Reading a minibinder's interface with ribonuclease VapC

The target, ribonuclease VapC from Pseudomonadota: MYLLDTNVLSEIRKIRSSHTPPQFLAWFDSIRLDDCYLSVITLLEIEQGILRVRHRGGEAQFARLQRWLNDTVVPTFDSRILPIDRHTARICARLHVSDQRPYNDALIAATAIRNDLTLVTRNTRDFAELNVPLLNPFSDGL

The starting binder, 92 residues long: FDFLRFLRENPEYRRRFEPYLERAYREYRRLRREGVSLRSRIKAAFMILKEFVVESGLMPLFAGMSFDDLQEQFFNIFFRFEFTYGRRFRRR

Modelled complex:
Amino acid sequence: MYLLDTNVLSEIRKIRSSHTPPQFLAWFDSIRLDDCYLSVITLLEIEQGILRVRHRGGEAQFARLQRWLNDTVVPTFDSRILPIDRHTARICARLHVSDQRPYNDALIAATAIRNDLTLVTRNTRDFAELNVPLLNPFSDGL
Amino acid sequence: FDFLRFLRENPEYRRRFEPYLERAYREYRRLRREGVSLRSRIKAAFMILKEFVVESGLMPLFAGMSFDDLQEQFFNIFFRFEFTYGRRFRRR
Repeated sequence: MYLLDTNVLSEIRKIRSSHTPPQFLAWFDSIRLDDCYLSVITLLEIEQGILRVRHRGGEAQFARLQRWLNDTVVPTFDSRILPIDRHTARICARLHVSDQRPYNDALIAATAIRNDLTLVTRNTRDFAELNVPLLNPFSDGL
Repeated sequence: FDFLRFLRENPEYRRRFEPYLERAYREYRRLRREGVSLRSRIKAAFMILKEFVVESGLMPLFAGMSFDDLQEQFFNIFFRFEFTYGRRFRRR
């Protein structure tokens, strides 16, 4: 069972691109999408990214990304977009005690721990000390 | 043009589309069992969904659309339905 981060979900949207790494294609082909979850923090990050595109004047790309988010991502994951509840918050507090790390990463890691999920991310270094199960689908060491 | 919105607003086209979507999903799975690459399987599914557009007389609605935007819309529909119908078809 997998928790997908923002970069992984964005790469799935672009899976048809010739730039998509073969290792990622193999991983995506090996999984079941109904075993995949999102954090509500991932939804927040995608929404912020889409709004930044519009703020920079990218109206066409904004419209494409907004359709993707609202008409594909949200309906597909629905109840599998996991919240931050009081238990997740307590886990996050323990992960972020003495660290200047962005809260987003700690909240995502806490969500994975709370729900017994493997966090799928390109940025395993950002999570290395958080004692969360990790998978990097972009590396040969899958 | 927003194809998914069109289907939501036109239930008769949505009902006629569902058999094409089911056929696209079955072809995708068949090609997977045969060892066909992920990208080739997606292309085959796209061609089936395009058949619906042609056979339903909807091609003029796509006249101003880039080819890349059309393919993206089809992929997004297929992604959403693979998740929904994948569980259904796996049990069969």

The site is mostly helical. It has hydrophobic residues such as target I12, F28 and L33, a loop running through I15, R16 and S17, and charges including R13, R64, D29, D34 and D71. The binder meets it chiefly with its third and fifth helices.

All the structures and binding effects here are computed, and none is measured. Each step mutates the best binder so far, called the template.

Step 1. Do R8I and F75R damage binding to the target?

Prediction: They do; binding suffers. In the template, R8 on the first helix forms a salt bridge with target D71, and F75 on the fifth lies against target R13, I15 and R16. The variant has no reliable pose. Isoleucine cannot pair with a charge, and an arginine placed among arginines may be repelled. The template stays.

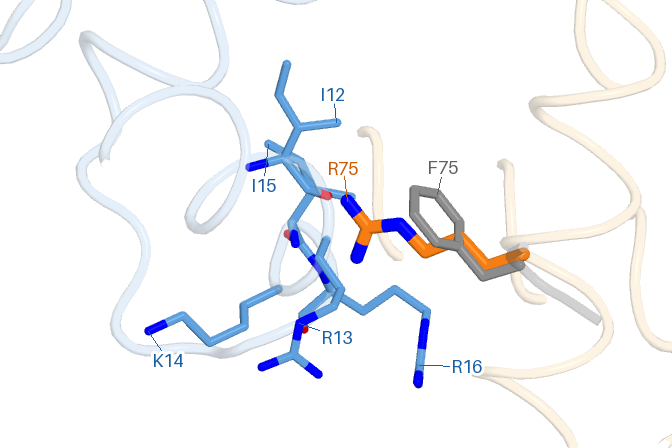
F75R, overlaid on the template's pose near target R13, I15 and R16, with the old side chain gray, the new one orange and target residues blue. Throughout, dashed lines are the polar contacts of just the one model drawn; the text goes by what most predictions agree on, which may be fewer bonds.

Step 2. Do R39I, F79E and F83T disrupt association with the target?

Prediction: Yes, association is disrupted. R39, on the third helix, hydrogen-bonds to the backbone of target S17, while F79 and F83, on the fifth, share target L33 and T76. The variant cannot be placed with confidence, perhaps because glutamate brings a charge into the greasy patch under F79. We keep the template.

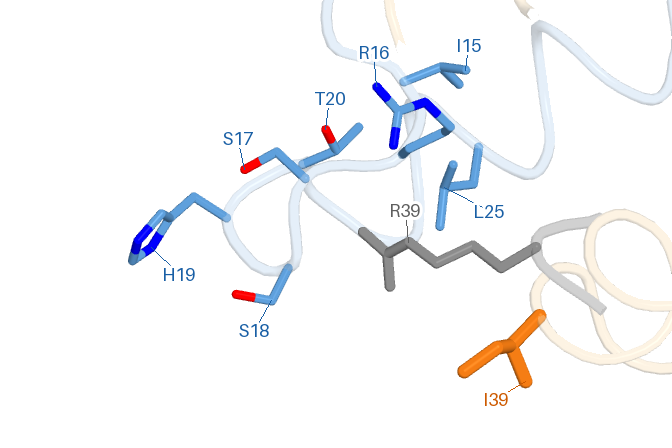
R39I, overlaid on the template's pose beside target I15, R16 and S17.

Step 3. Are L4A, E72F and F83L an upgrade?

Prediction: No, a downgrade. L4, on the first helix, rests against target D71, and E72, on the fifth, forms salt bridges with target R13 and R64. Phenylalanine cannot supply that charge, a plausible cost, though L4 and F83 also shrink and the new pose is uncertain. The template stands.

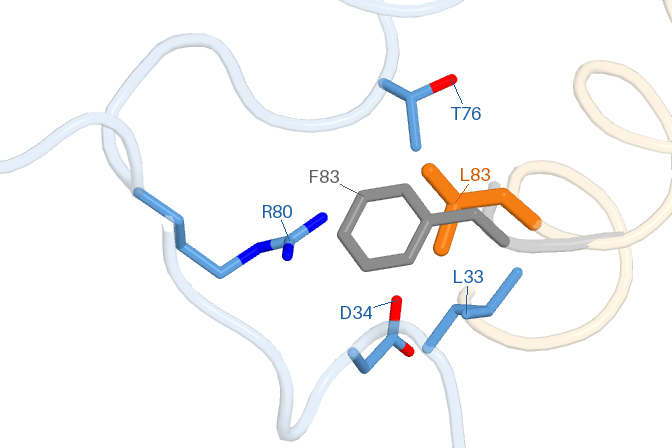
F83L with target L33, D34, T76 and R80.

Step 4. Do R32M and E72Y weaken binding?

Prediction: They do; binding suffers. Binder R32, on the second helix, grips target D29 by both its charge and its backbone. Neutralizing it along with E72 removes charge pairing at separate parts of the site, which may be why no dependable pose emerges. Neither mutation is kept.

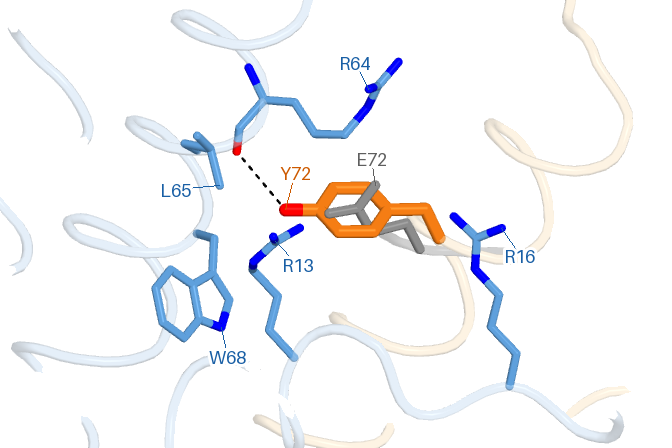
E72Y among target R13, R16, R64 and W68.

Step 5. Do L4F and D68F disrupt the association?

Prediction: Yes, it is disrupted. Rings replace L4, beside target D71, and D68, a fifth-helix residue that only grazes target R16. With the new pose unresolved, these modest contacts do not explain the loss. The template is unchanged.

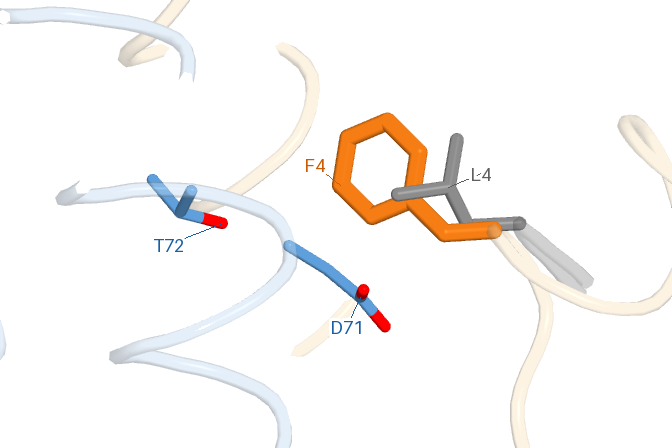
L4F beside target D71 and T72.

Step 6. Are L4P and Q73R an upgrade?

Prediction: No, a downgrade. Proline may distort the first helix where L4 meets target D71, and arginine puts a like charge where Q73 brushes target R67. Either could matter, but there is no trustworthy pose to consult. Both are dropped.

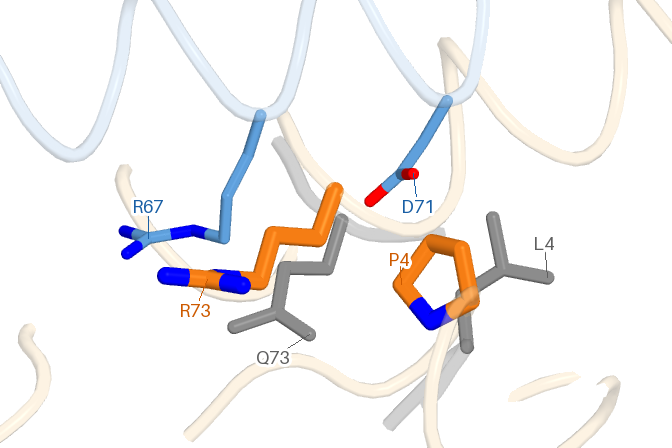
L4P and Q73R with target R67 and D71.

Step 7. Do D2E and N76T damage binding?

Prediction: They do; binding suffers. D2, in the opening loop, touches target R67 and sits near the like-charged D71, a mismatch glutamate would preserve. N76 lies against target T72, where branched threonine might crowd the fifth helix. The variant's placement is unclear, and the template stays.

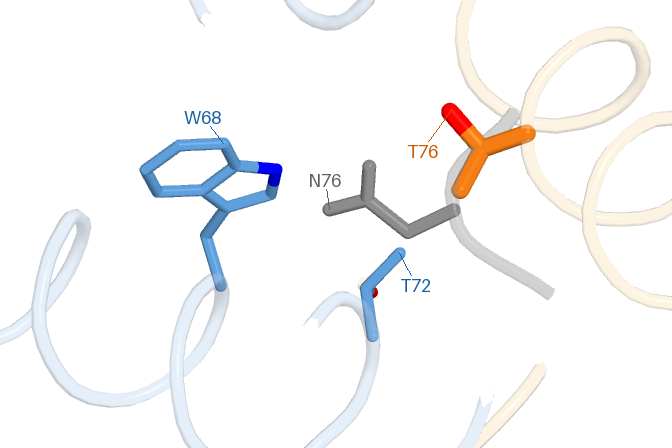
N76T near target W68 and T72.

Step 8. Do L38D and I42V disrupt the association?

Prediction: Yes, it is disrupted. On the third helix, L38 leans on target F28 and I42 on target R16. No convincing pose remains; aspartate is probably a poor partner for an aromatic ring, and valine has less reach. We keep the template.

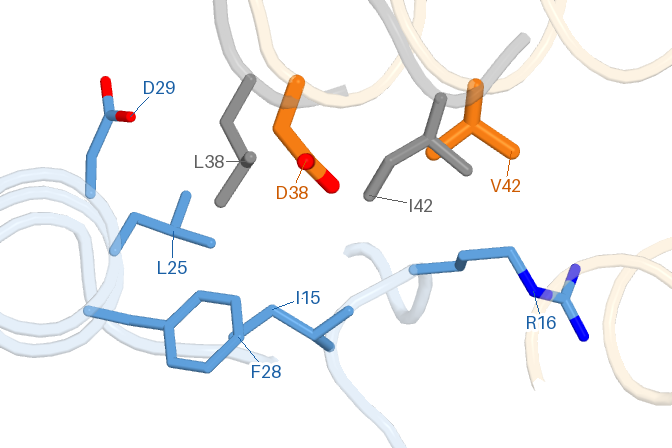
L38D and I42V, overlaid on the template's pose near target R16, F28 and D29.

Step 9. Are R8Y, E72R, F83V and R90I an upgrade?

Prediction: No, a downgrade. R8 and R90 give up the charges that pair with target D71 and D34, F83 shrinks, and E72 turns positive facing target R13 and R64. That reversal is a likely culprit, although the pose is too uncertain to tell. None is kept.

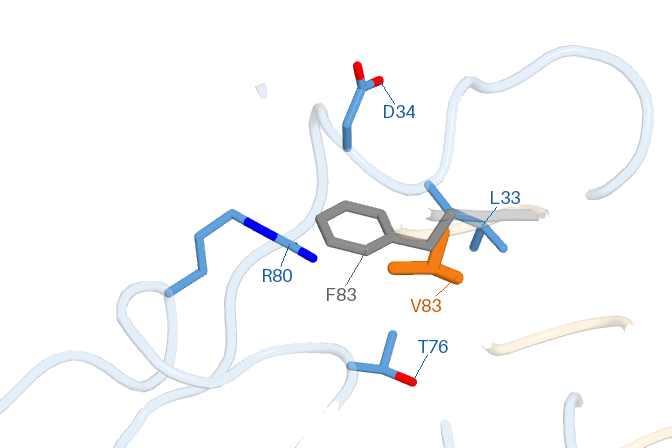
F83V, overlaid on the template's pose near target L33, D34, T76 and R80.

Step 10. Do F75Y, F83S and G86Q damage binding?

Prediction: They don't; binding improves. Y75 still packs against target R13 and I15, and now also touches I12 and hydrogen-bonds to its backbone. S83 trades broad packing for a hydrogen bond to target D34, while Q86 just reaches target R32 and D34. The added polar bonds may fix the fifth helix in place, though no single mutation can claim the gain. This becomes the template.

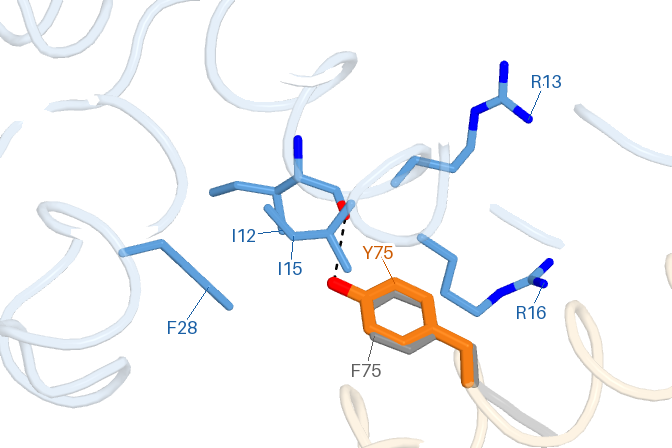
F75Y with target I12, R13, I15 and R16.

Step 11. Do D69E and E82R disrupt the association?

Prediction: No, association is promoted. Position 69, on the fifth helix, loses its salt bridge to target R64. But where E82 hardly met target L33, R82 lies along F28 and L33 and hydrogen-bonds to the F28 backbone. Arginine's long stem and polar tip seem to outweigh the loss. Both carry forward.

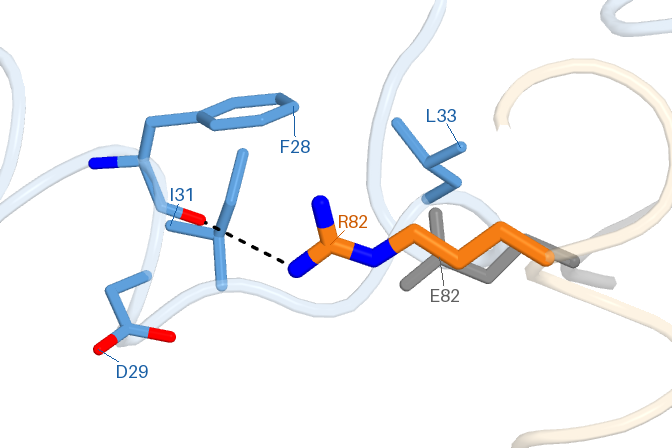
E82R with target F28, D29, I31 and L33.

Step 12. Are D2N and E69D an upgrade?

Prediction: Yes, an upgrade. N2 stays against target R67 and replaces the like-charge encounter with target D71 by a hydrogen bond. Position 69, aspartate again, goes from no lasting contact to a salt bridge with target R67. Either may help, and both join the template.

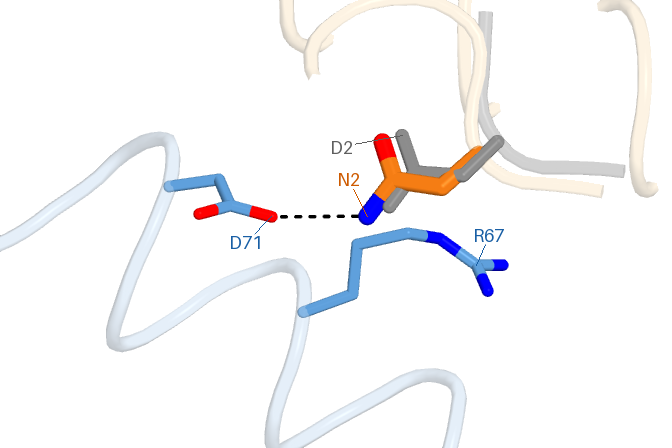
D2N beside target R67 and D71.

Step 13. Do M47E, F81Y and R92Q damage binding?

Prediction: They don't; binding improves. None of these positions, on the third helix, fifth helix and tail, touches the target steadily before or after. Binder R80 gains packing on target T76 and loses a hydrogen bond to the target D71 backbone, but the contacts offer no clear explanation. All three are kept.

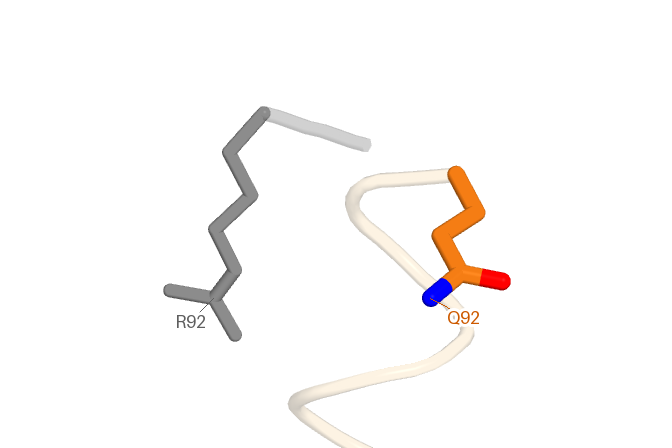
R92Q, with the old binder overlaid on the new pose and no target residue near enough to draw.

Step 14. Do R5D and F79L disrupt the association?

Prediction: Yes, and severely. R5, on the first helix, has a salt bridge with target D71; D5 confronts it with a like charge, and N2 loses its bond there too. L79 keeps target I12 and L33 but lets go of F28, T72, T76 and F77. Repulsion and thinner packing could each contribute. The template stays.

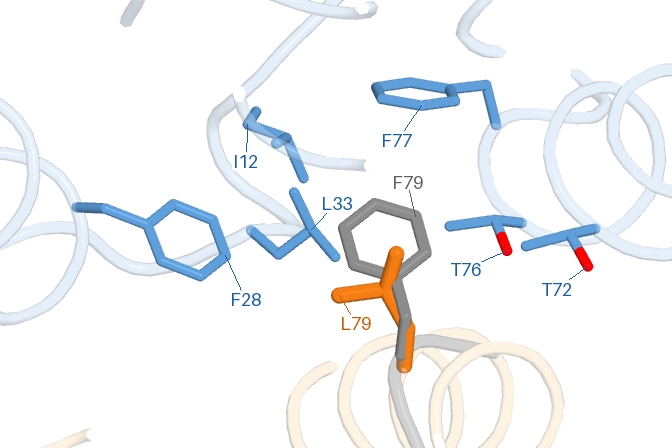
F79L among target I12, F28, L33, T72, T76 and F77.

Step 15. Are R39Q, Q71E, N76G and R82M an upgrade?

Prediction: Yes, an upgrade. Q39 releases target R16 but keeps backbone hydrogen bonds to target I15 and S17. Binder position 71 turns a glancing contact with target R16 into a salt bridge, and L38 spreads onto target I15, F28 and D29. These gains apparently offset G76 and M82, which now only skim the target. This becomes the template.

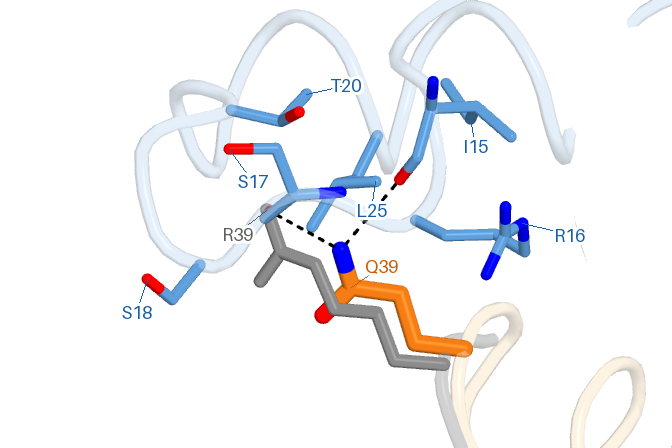
R39Q with target I15, R16, S17 and L25.

Step 16. Do Q39S, E72D and Q86M damage binding?

Prediction: They do; binding suffers greatly. Serine and aspartate may be too short to reach the target's loop backbone and its R13 and R64, respectively. Q86 by now hydrogen-bonds to the backbone of target L33 and D34, which methionine's side chain cannot imitate. No credible pose survives, and the template stands.

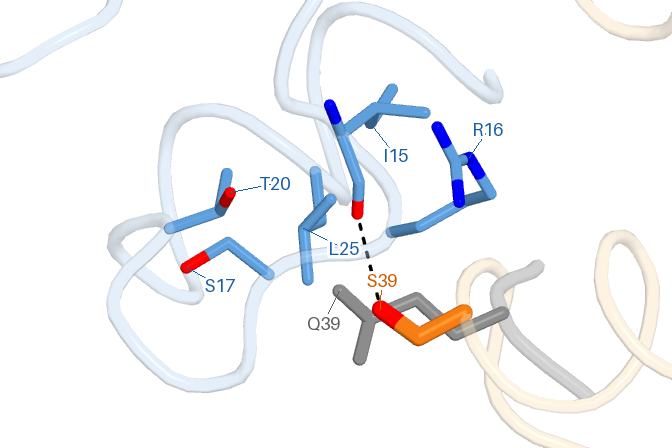
Q39S near target I15, R16, S17 and L25.

Step 17. Do E34Q, F79I and R90P disrupt the association?

Prediction: No, association is about the same. Binder position 34 stays clear of the target. I79 retains only target L33 and T72, and P90 forfeits salt bridges to target D34 and D35, while binder R91 newly meets target R32. Why so much loss costs so little is unclear, but it cautions against blaming step 14 on the missing ring alone. The template stays.

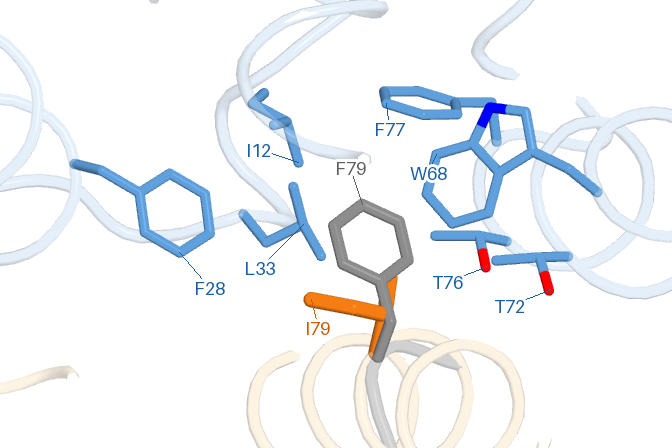
F79I among target I12, F28, L33, W68 and T72.

Step 18. Are D69E, E71R and Q86M an upgrade?

Prediction: No, a steep downgrade. R71 faces target R16 with a like charge instead of a salt bridge. M86 still packs against target R32, L33 and D34, but the hydrogen bonds are gone. Both losses probably matter more than position 69 giving up its faint touch on target R64. None is kept.

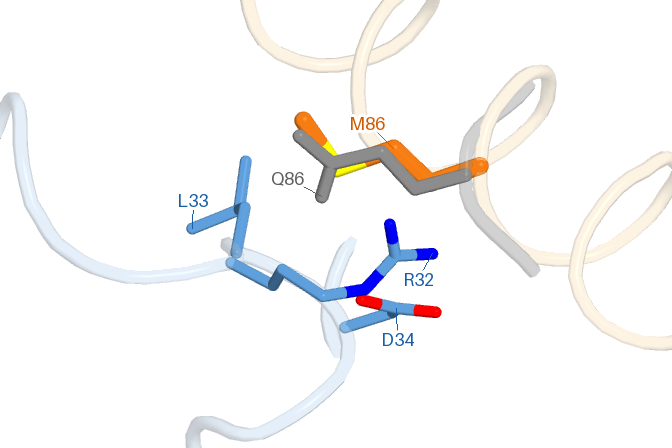
Q86M with target R32, L33 and D34.

Step 19. Do Y28F, L38A and D69E damage binding?

Prediction: They do; binding suffers greatly. L38 fits against target I15, L25, F28 and D29, whereas A38 scarcely reaches the surface. Binder position 28 loses a light contact with target D29, and E69 gains a salt bridge to target R67. Since D69E also appears in an improved design, lost leucine packing is the likelier cause. The template stays.

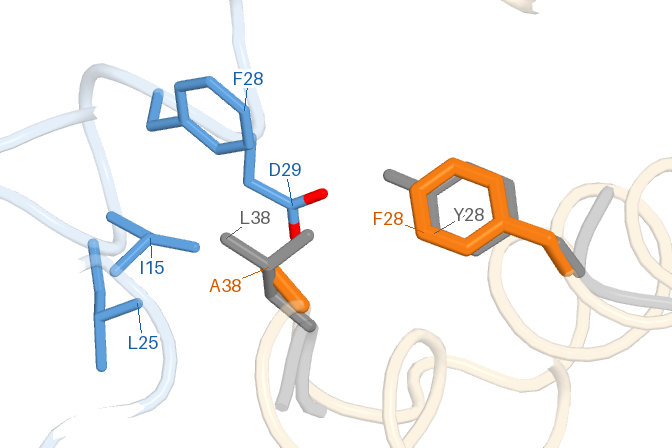
L38A and Y28F with target I15, L25, F28 and D29.

The best design is the template from step 15, predicted to bind far better than the start, with a confidently modelled interface: FNFLRFLRENPEYRRRFEPYLERAYREYRRLRREGVSLQSRIKAAFEILKEFVVESGLMPLFAGMSFDDLEEQFYGIFFRYMSTYQRRFRRQ

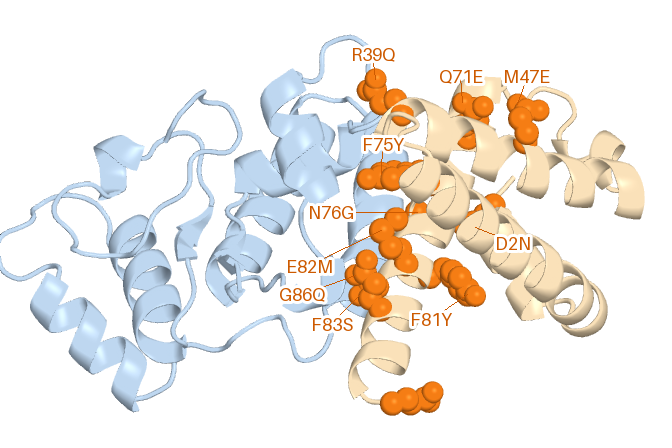
The final complex, with the target pale blue, the binder pale orange and side chains that differ from the start as orange spheres.

What, then, does this target want? Because mutations always come in groups, each preference is an inference. The predictions favor hydrophobic bulk at binder position 38, against target L25 and F28, and a hydrophobic residue at 79, against target L33. Phenylalanine covers the most there, though one design tolerates isoleucine. They also favor side chains that hydrogen-bond to the target's backbone: tyrosine at 75 for I12, glutamine or arginine at 39 for the I15 to S17 loop, and glutamine at 86 for L33 and D34. A small, polar serine suits position 83.

For charge, the predictions favor binder glutamates at 71 and 72, facing target R16, R13 and R64, and binder arginines at 32 and 41, facing target D29. They disfavor positive charge at 71, 72 or 75, added negative charge near target D71 or in the hydrophobic patch, shorter side chains at 38 or 72, and methionine in place of the hydrogen-bonding glutamine at 86.